Designing a minibinder for a bacterial DUF6036 domain-containing protein

The starting design is a 74-residue minibinder that rests two helices and an N-terminal loop against its target, a bacterial DUF6036 domain-containing protein. None of these binders was made or tested, so all structures and binding effects are predictions.

Target sequence: MNRDFSELLRAFNDHKVDYLVVGAHALAAHGHVRATKDLDVWIRPEIENARRTLQALESYGAPLHDLTEKDLAVPGTVFQIGIPPLRIVILTRIDGVEFAVAWQDRLHTNFGNESAWVISLKHLIANKKASGRPQDLVDVQTIEDGLS

Starting binder sequence: EKVVIFGEGGNVSFEEPIELFVENLIRRLRKMKSEKAKRALIRKYARMQRNFYGEEIKRRFLKLARKRIKEENQ

In silico complex, binder last:
């Protein structure tokens, strides 16, 4: 994992943010590695967690612009750092799964020398099916082929 | 409700993002006493600029950061 990504996860861990790694890095954690330049992190959309997330982002050194606790406390906010080819994307919602439900099945794994919480495989599949983008459906097929 | 926070519009100037990175750095430096720790933090921010935004943005960030650090010491 890229050092800038692992340092973000460390900041979230240090500030006790409730989060789940999703997207391609979550897919890689479940054994299905593909090239990606984005780190996608889904946070619990709740006011105390939003406060901790902003504190973690400031400690990390992220430019906050006009991002507020209220923005991060409601589902549907997307905040991103960087431009192609390297991005960190913070989300308060993903398709097909509620945070509280996904949180119950969270996995603890390592990305390099940093530990992180990761979405379960079943919820990653549910998310990709609900999103339905071409790459998401390819990912689902790859996962399902590996299970048969 | 979505908030997408990043420079939009193709030919977007990075002046506002650079200023925000520098402002964040300065706030953190004010709380530190160790000169070694301060230099390490500046190097971390410079690496982030290079990796997320490229060498040109890193150079502009460092130029502004040095100017603001001098202003803080006066």
């Amino acid at each position: 994992m890229n050092r800038d990504f692992s340092e973000l996860l460390r900041a979230f861990n240090d500030h006790k943010v409730d989060y789940l790694v999703v997207g391609a890095h979550a897919l890689a954690a479940h054994g299905h590695v593909r090239a990606t330049k984005d780190l996608d992190v889904w946070i619990r959309p709740e006011i105390e967690n939003a406060r901790r997330t902003l504190q973690a982002l400031e400690s990390y050194g992220a430019p906050l612009h006009d991002l507020t606790e209220k923005d991060l406390a409601v589902p549907g906010t997307v905040f991103q750092i960087g431009i192609p080819p390297l991005r960190i994307v913070i989300l308060t919602r993903i398709d097909g799964v509620e945070f509280a439900v996904a949180w119950q099945d969270r996995l603890h794994t390592n990305f390099g020398n940093e530990s992180a919480w990761v979405i379960s495989l079943k919820h990653l599949i549910a998310n990709k099916k609900a999103s339905g983008r071409p790459q998401d459906l390819v990912d689902v097929q790859t996962i399902e082929d590996g299970l048969s | 409700e979505k908030v997408v926070i990043f420079g939009e519009g193709g030919n977007v100037s990075f002046e506002e993002p650079i200023e925000l990175f520098v402002e964040n750095l300065i706030r953190r430096l004010r709380k530190m006493k160790s000169e070694k720790a301060k230099r390490a933090l500046i190097r971390k921010y410079a690496r982030m600029q290079r990796n997320f935004y490229g060498e040109e943005i890193k150079r502009r960030f460092l130029k502004l950061a040095r100017k603001r650090i001098k202003e803080e010491n006066q």

The binder's first helix lies along the target's Glu58 to His65 stretch. Its second helix meets target Arg3, Asp4 and Glu7 and the region around Gly82 and Ile83, while its N-terminal loop makes a backbone hydrogen bond with target Val78. Each variant is built on and compared with the current lead, initially the starting design. All mutations are in the binder.

1. What does Val4→Tyr do in the N-terminal loop? It is predicted to be tolerated, leaving the current lead unchanged. Valine makes the backbone hydrogen bond with target Val78. Tyrosine instead touches target Asp66, Leu67, Asp71 and Phe79 and hydrogen-bonds to Asp71. The new side-chain contacts may simply offset the lost backbone pairing.

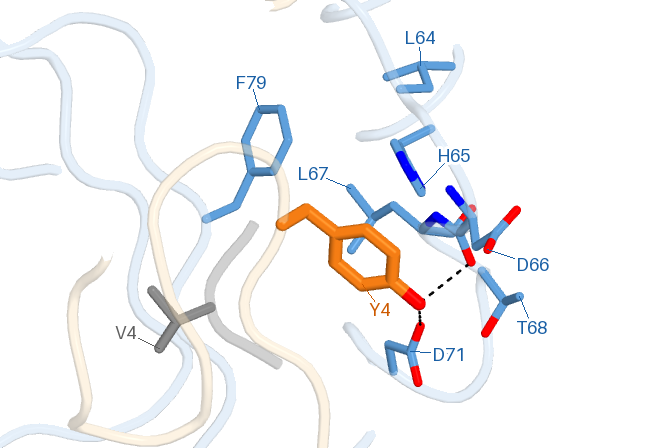
Val4→Tyr near target Asp66, Leu67, Asp71 and Phe79, with the old binder laid onto the new pose, the old side chain gray, the new one orange and target residues blue. Throughout, dashed lines are the polar contacts of just the one model drawn; the text counts only contacts that most of the models share.

2. How does Leu20→Arg fare in the first helix? The calculation disfavors it. Leucine rests against the rings of target Pro63 and His65, whereas the arginine variant has no reliable modelled placement. A long, charged side chain is probably a poor substitute for a compact nonpolar one on this surface.

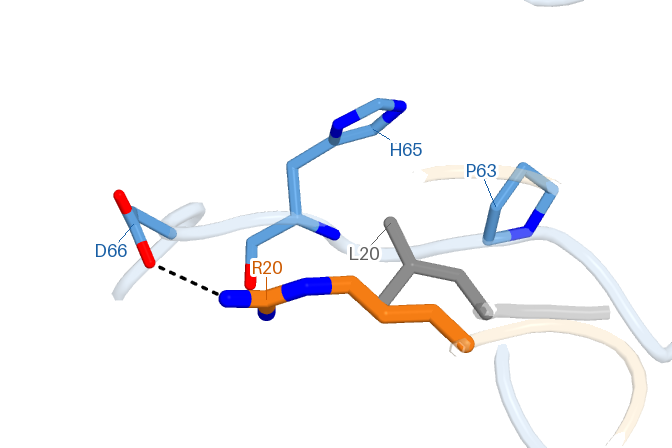
Leu20→Arg beside target Pro63, His65 and Asp66.

3. What follows from Arg47→Tyr in the second helix? The result is a predicted loss. Arginine forms salt bridges with target Asp4 and Glu7, while also lying against the like-charged target Arg3. Neutral tyrosine cannot make those bridges, which may be why the binder's position on the target becomes uncertain.

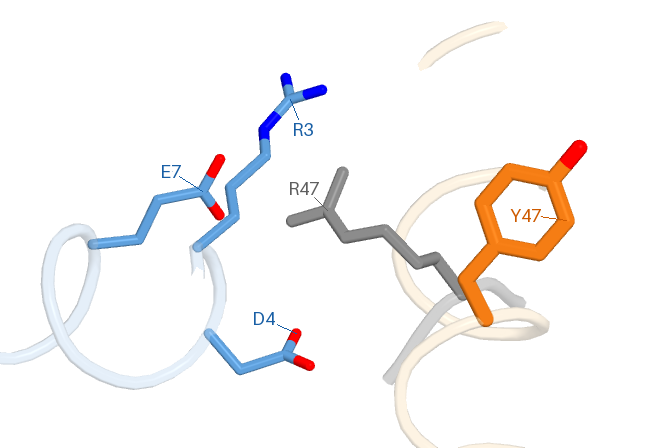
Arg47→Tyr with target Arg3, Asp4 and Glu7.

4. Does Arg27→Asn in the first helix make a difference? The prediction is essentially unchanged, and the mutation is not kept. The salt bridge to target Glu58 disappears, as does the hydrogen bond from binder Asn24 to that residue's backbone, and the new asparagine finds no lasting partner. The bridge seems to contribute little, as is common when water competes for charged groups.

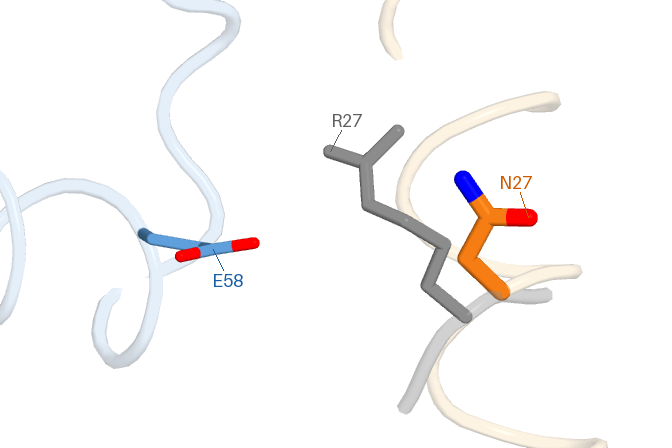
Arg27→Asn near target Glu58.

5. What happens with Phe52→Ile in the second helix? The modelled interface deteriorates. Phenylalanine nestles among target Asp4, Ile81, Gly82, Leu86, Arg87 and Ile88, and its backbone hydrogen-bonds to that of target Ile83. No dependable complex emerges with isoleucine. Hydrophobicity alone appears insufficient, perhaps because a smaller, branched side chain cannot fill the space the ring occupies.

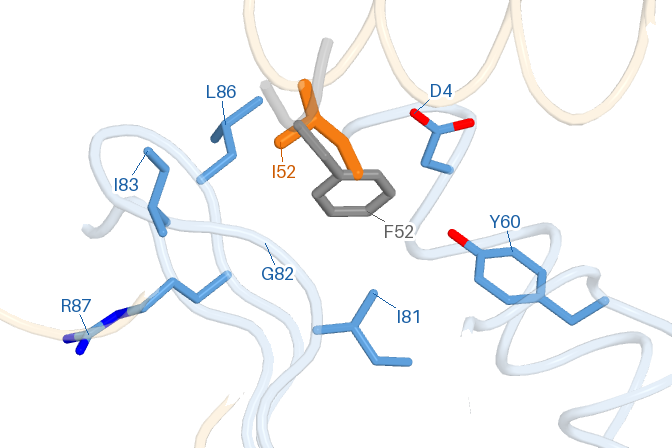
Phe52→Ile among target Asp4, Ile81, Gly82, Ile83 and Leu86.

6. How does Arg47→Lys compare with the current lead? It is predicted to be damaging. Lysine keeps the positive charge facing target Asp4 and Glu7, yet the binder can no longer be placed with confidence. This suggests that the salt bridges depend on arginine's reach and its flat guanidinium group, which can donate hydrogen bonds across a wider span.

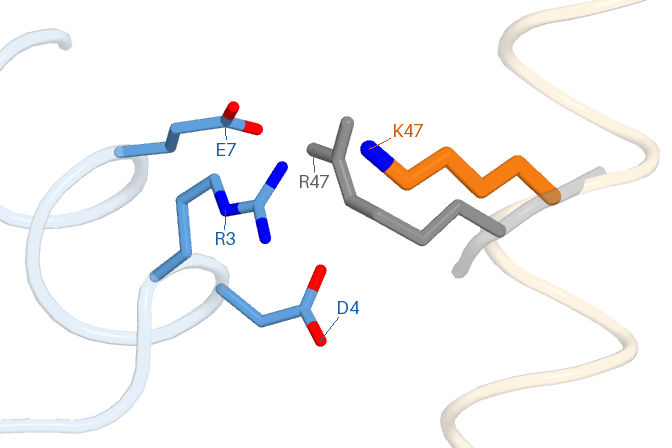
Arg47→Lys beside target Arg3, Asp4 and Glu7.

7. What about Arg47→Trp? This variant is disfavored by the calculation, and its binding arrangement is unresolved. Tryptophan offers a broad surface that could in principle lie against target Arg3, as arginine does. It has no charge to pair with target Asp4 and Glu7, however, and bulk apparently does not compensate.

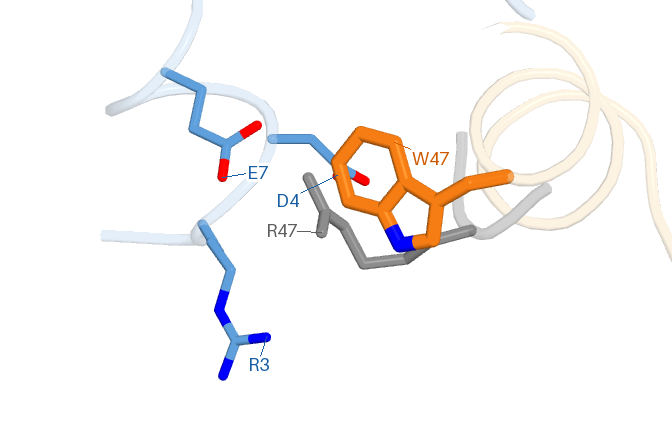
Arg47→Trp near target Arg3, Asp4 and Glu7.

8. Where does Arg47→Gln leave the design? It brings a predicted loss, so arginine stays. Glutamine can donate hydrogen bonds, but it is shorter and uncharged, and no trustworthy placement results. Together, the substitutions here suggest that target Asp4 and Glu7 call for both the charge and the geometry of arginine.

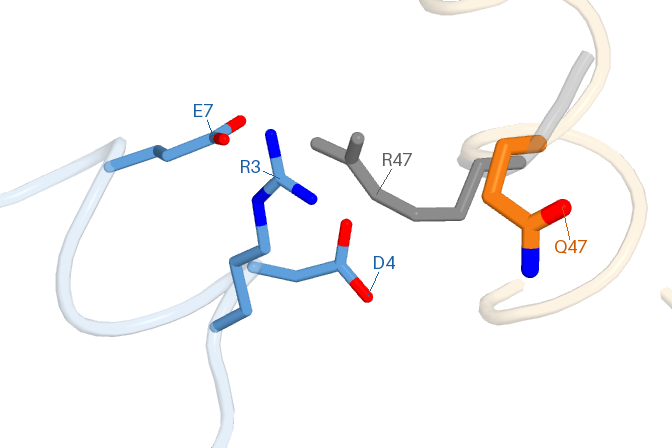
Arg47→Gln alongside target Arg3, Asp4 and Glu7.

9. What does the charge reversal Arg27→Glu do? It is predicted to be tolerated, without displacing the current lead. Glutamate gives up the salt bridge to target Glu58 and makes no persistent contact of its own. With positive, neutral and negative residues faring alike, binder position 27 appears peripheral to the interface.

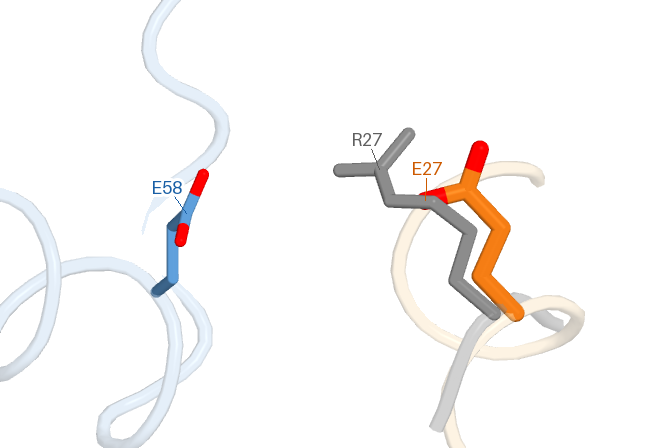
Arg27→Glu with target Glu58.

10. How does the interface respond to Tyr53→Gln in the second helix? It deteriorates in the model. Tyrosine covers target Gly82 and Ile83 and hydrogen-bonds to the Gly82 backbone, while the glutamine variant has no well-defined position. Glutamine can also form hydrogen bonds, so the missing ingredient may be a rigid ring laid against this target loop.

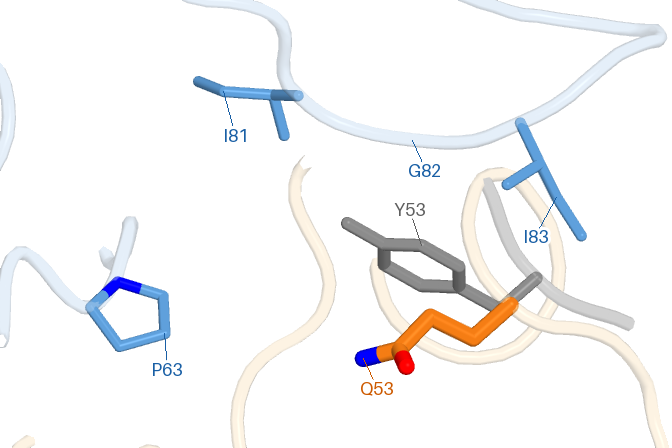
Tyr53→Gln near target Pro63, Ile81, Gly82 and Ile83.

11. What is the effect of Asn51→His in the same helix? The mutation is predicted to be damaging. Asparagine sits against target Asp4 and hydrogen-bonds to it. With histidine the complex is too uncertain for contacts to be read, but the larger ring may fit poorly in a space that suits a short side chain.

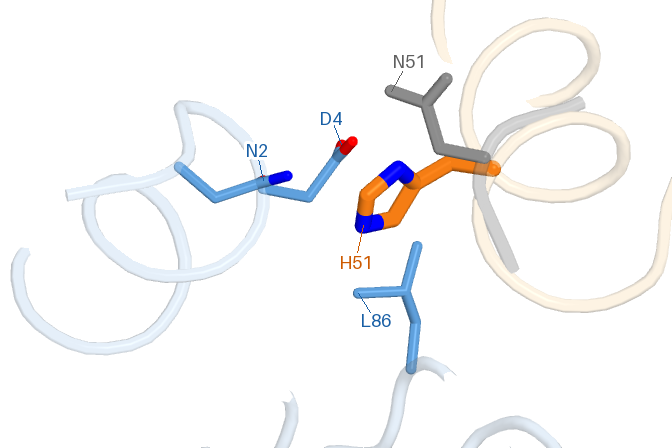
Asn51→His beside target Asn2, Asp4 and Leu86.

12. What comes of Asn24→His in the first helix? It gives a large predicted gain and becomes the current lead. Asparagine touches target Gly61 and hydrogen-bonds to the backbone of target Glu58. Histidine hydrogen-bonds to Glu58 and spreads across target Glu58, Gly61 and Pro63. Elsewhere, binder Lys2 gains a hydrogen bond to the backbone of target Asp66, and binder Lys44 a salt bridge with target Glu7. The ring plausibly helps by covering more of this surface while remaining able to hydrogen-bond.

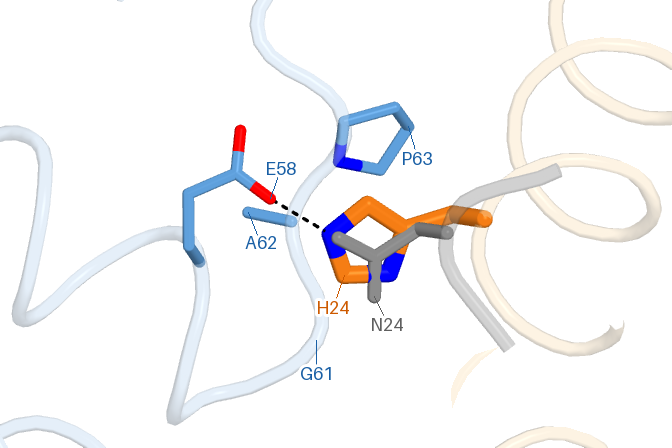
Asn24→His with target Glu58, Gly61, Ala62 and Pro63.

13. With binder His24 in place, how does Leu20→Phe fare? The calculation strongly disfavors it. Leucine's contact with target Pro63 and His65 gives way to a complex that cannot be modelled reliably. Since both arginine and phenylalanine lose out here, the site probably selects for leucine's size and shape as well as its nonpolar character.

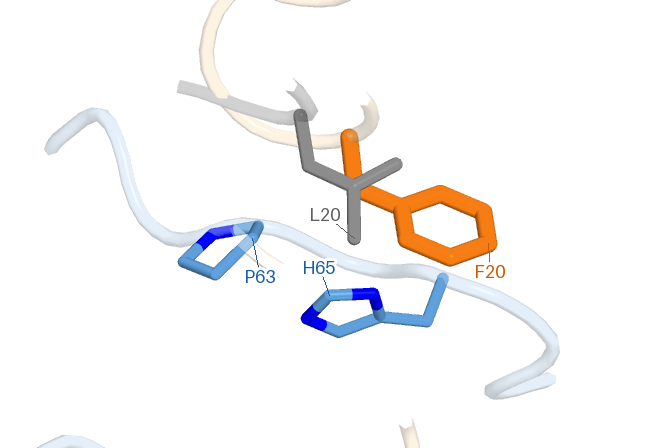
Leu20→Phe next to target Pro63 and His65.

14. What does Phe21→Tyr change in the first helix? It is predicted to be advantageous, and it is carried forward with binder His24. Both rings lean on target Pro63, and the added hydroxyl shows no hydrogen bond to the target. The contacts therefore do not explain the gain.

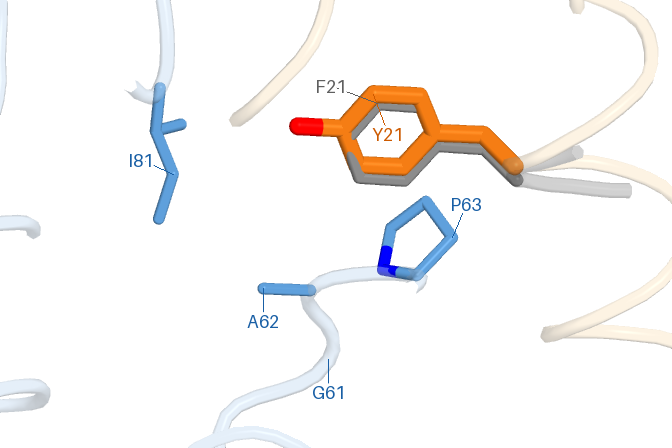
Phe21→Tyr near target Gly61, Ala62, Pro63 and Ile81.

15. Does Pro17→Met, early in the first helix, matter? The modelled interface improves, making this variant the current lead. Neither residue keeps in contact with the target, but other interactions shift. Binder Val12 now meets target His65, and binder Arg28 hydrogen-bonds to the backbone of target Glu58. Meanwhile the binder loses Glu1's contact with target Gly76, Lys2's hydrogen bond to the target Asp66 backbone and Lys44's salt bridge with target Glu7. The benefit is presumably indirect, perhaps because removing proline's backbone constraint lets the helix settle differently.

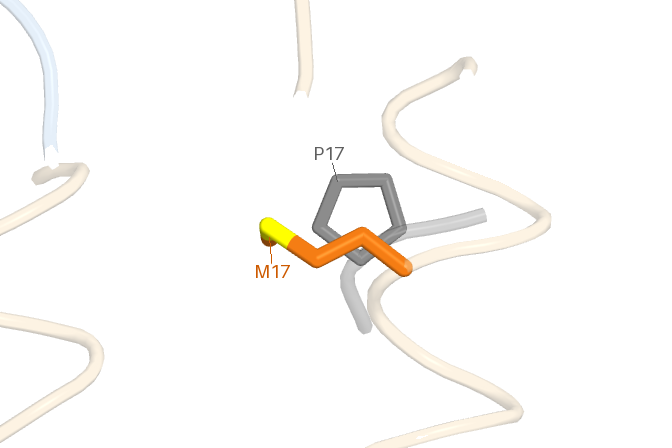
Pro17→Met, with no target residue close enough to be drawn.

16. What results from Lys2→Tyr in the N-terminal loop? A predicted loss follows, and lysine is retained. In the current lead, lysine forms a salt bridge with target Asp66, touches target Asp71 and pairs through its backbone with target Val78. Tyrosine keeps the Asp71 and Val78 interactions and reaches target Leu67 and Thr77, but gives up the bridge. Binder Val4 also loses touch with target Leu67, while binder Glu1 and Met48 gain contact with target Gly76 and Gly61, respectively. The charge pair may be worth more than the added packing.

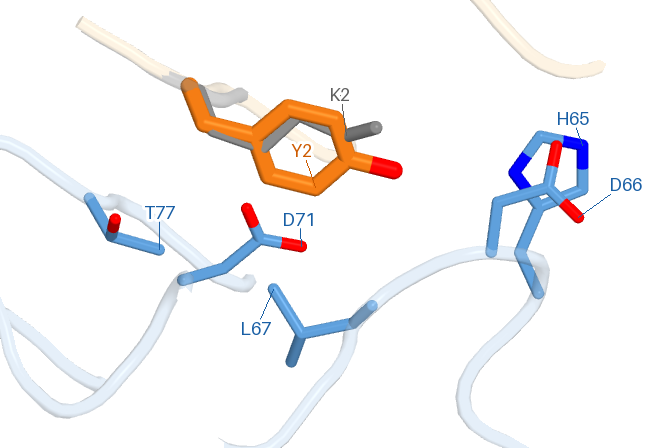
Lys2→Tyr among target Asp66, Leu67, Asp71 and Thr77.

17. How does Asn51→Asp turn out? It is predicted to be tolerated but is not adopted. The hydrogen bond to target Asp4 is lost, and the new aspartate rests against that residue despite their shared negative charge. Aspartate is nearly the same shape as asparagine, so the contrast with histidine, though tried on an earlier lead, suggests that size matters more here than the hydrogen bond.

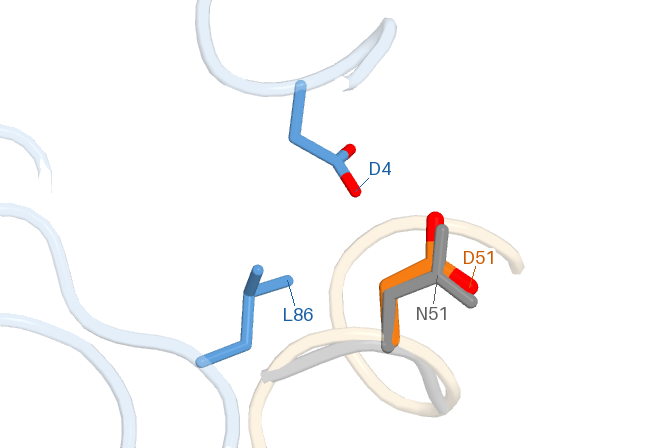
Asn51→Asp beside target Asp4 and Leu86.

18. What happens when Arg28→Glu reverses a charge in the first helix? The variant is disfavored by the calculation. Arginine hydrogen-bonds to the backbones of target Glu58 and Ser59 and lies against Ser59, whereas glutamate holds no lasting contact. Binder His24 also loses its hydrogen bond to Glu58 and its contact with target Pro63, and binder Val3 parts from target Val78. New contacts from binder Lys2 to target Asp66 and Thr77, and from binder Phe6 to Pro63, apparently fall short. Glutamate cannot donate hydrogen bonds to backbone carbonyls, which likely loosens this part of the interface.

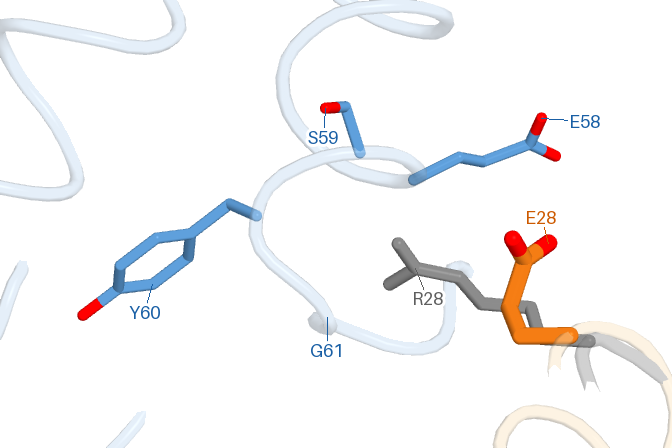
Arg28→Glu near target Glu58, Ser59, Tyr60 and Gly61.

19. What does Glu16→Ser do near the start of the first helix? The calculation is about neutral, so the current lead stands. Glutamate touches target His65 and hydrogen-bonds to it, while the shorter serine does neither, and binder Glu1 picks up a contact with target Gly76. Glutamate's interaction with His65 seems dispensable.

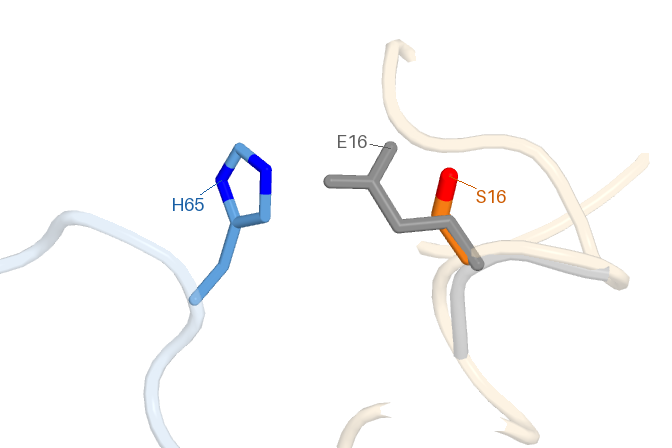
Glu16→Ser with target His65.

The best design overall is Pro17→Met/Phe21→Tyr/Asn24→His. It shows a large predicted gain over the starting design, and its interface is modelled with confidence.

Final binder sequence: EKVVIFGEGGNVSFEEMIELYVEHLIRRLRKMKSEKAKRALIRKYARMQRNFYGEEIKRRFLKLARKRIKEENQ

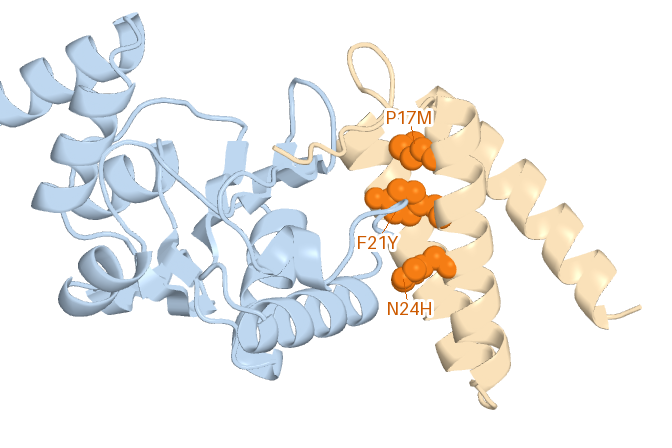
The whole final complex, with the target pale blue, the binder pale orange and the side chains of Pro17→Met/Phe21→Tyr/Asn24→His as orange spheres.

What, then, does this target want from a binder? In the binder's second helix, the predictions favor arginine at 47 to pair with target Asp4 and Glu7, phenylalanine at 52 among target Ile81, Leu86 and Ile88, and tyrosine at 53 against target Gly82 and Ile83. Position 51 suits a short polar residue, either asparagine or aspartate.

In the first helix, they favor leucine at 20 and tyrosine at 21 against target Pro63, histidine at 24 spanning target Glu58, Gly61 and Pro63, and arginine at 28 to hydrogen-bond with the target backbone. Methionine is preferred to proline at 17, apparently indirectly. The N-terminal loop pairs with the backbones of target Val78 and Gln80, and lysine is favored at position 2, opposite target Asp66. Binder positions 4, 16 and 27 accept the substitutions tried.

The predictions argue against replacing binder Arg47, even with lysine, trading the rings at 52 and 53 for smaller side chains, enlarging positions 20 or 51, and giving up the basic residues at 2 and 28.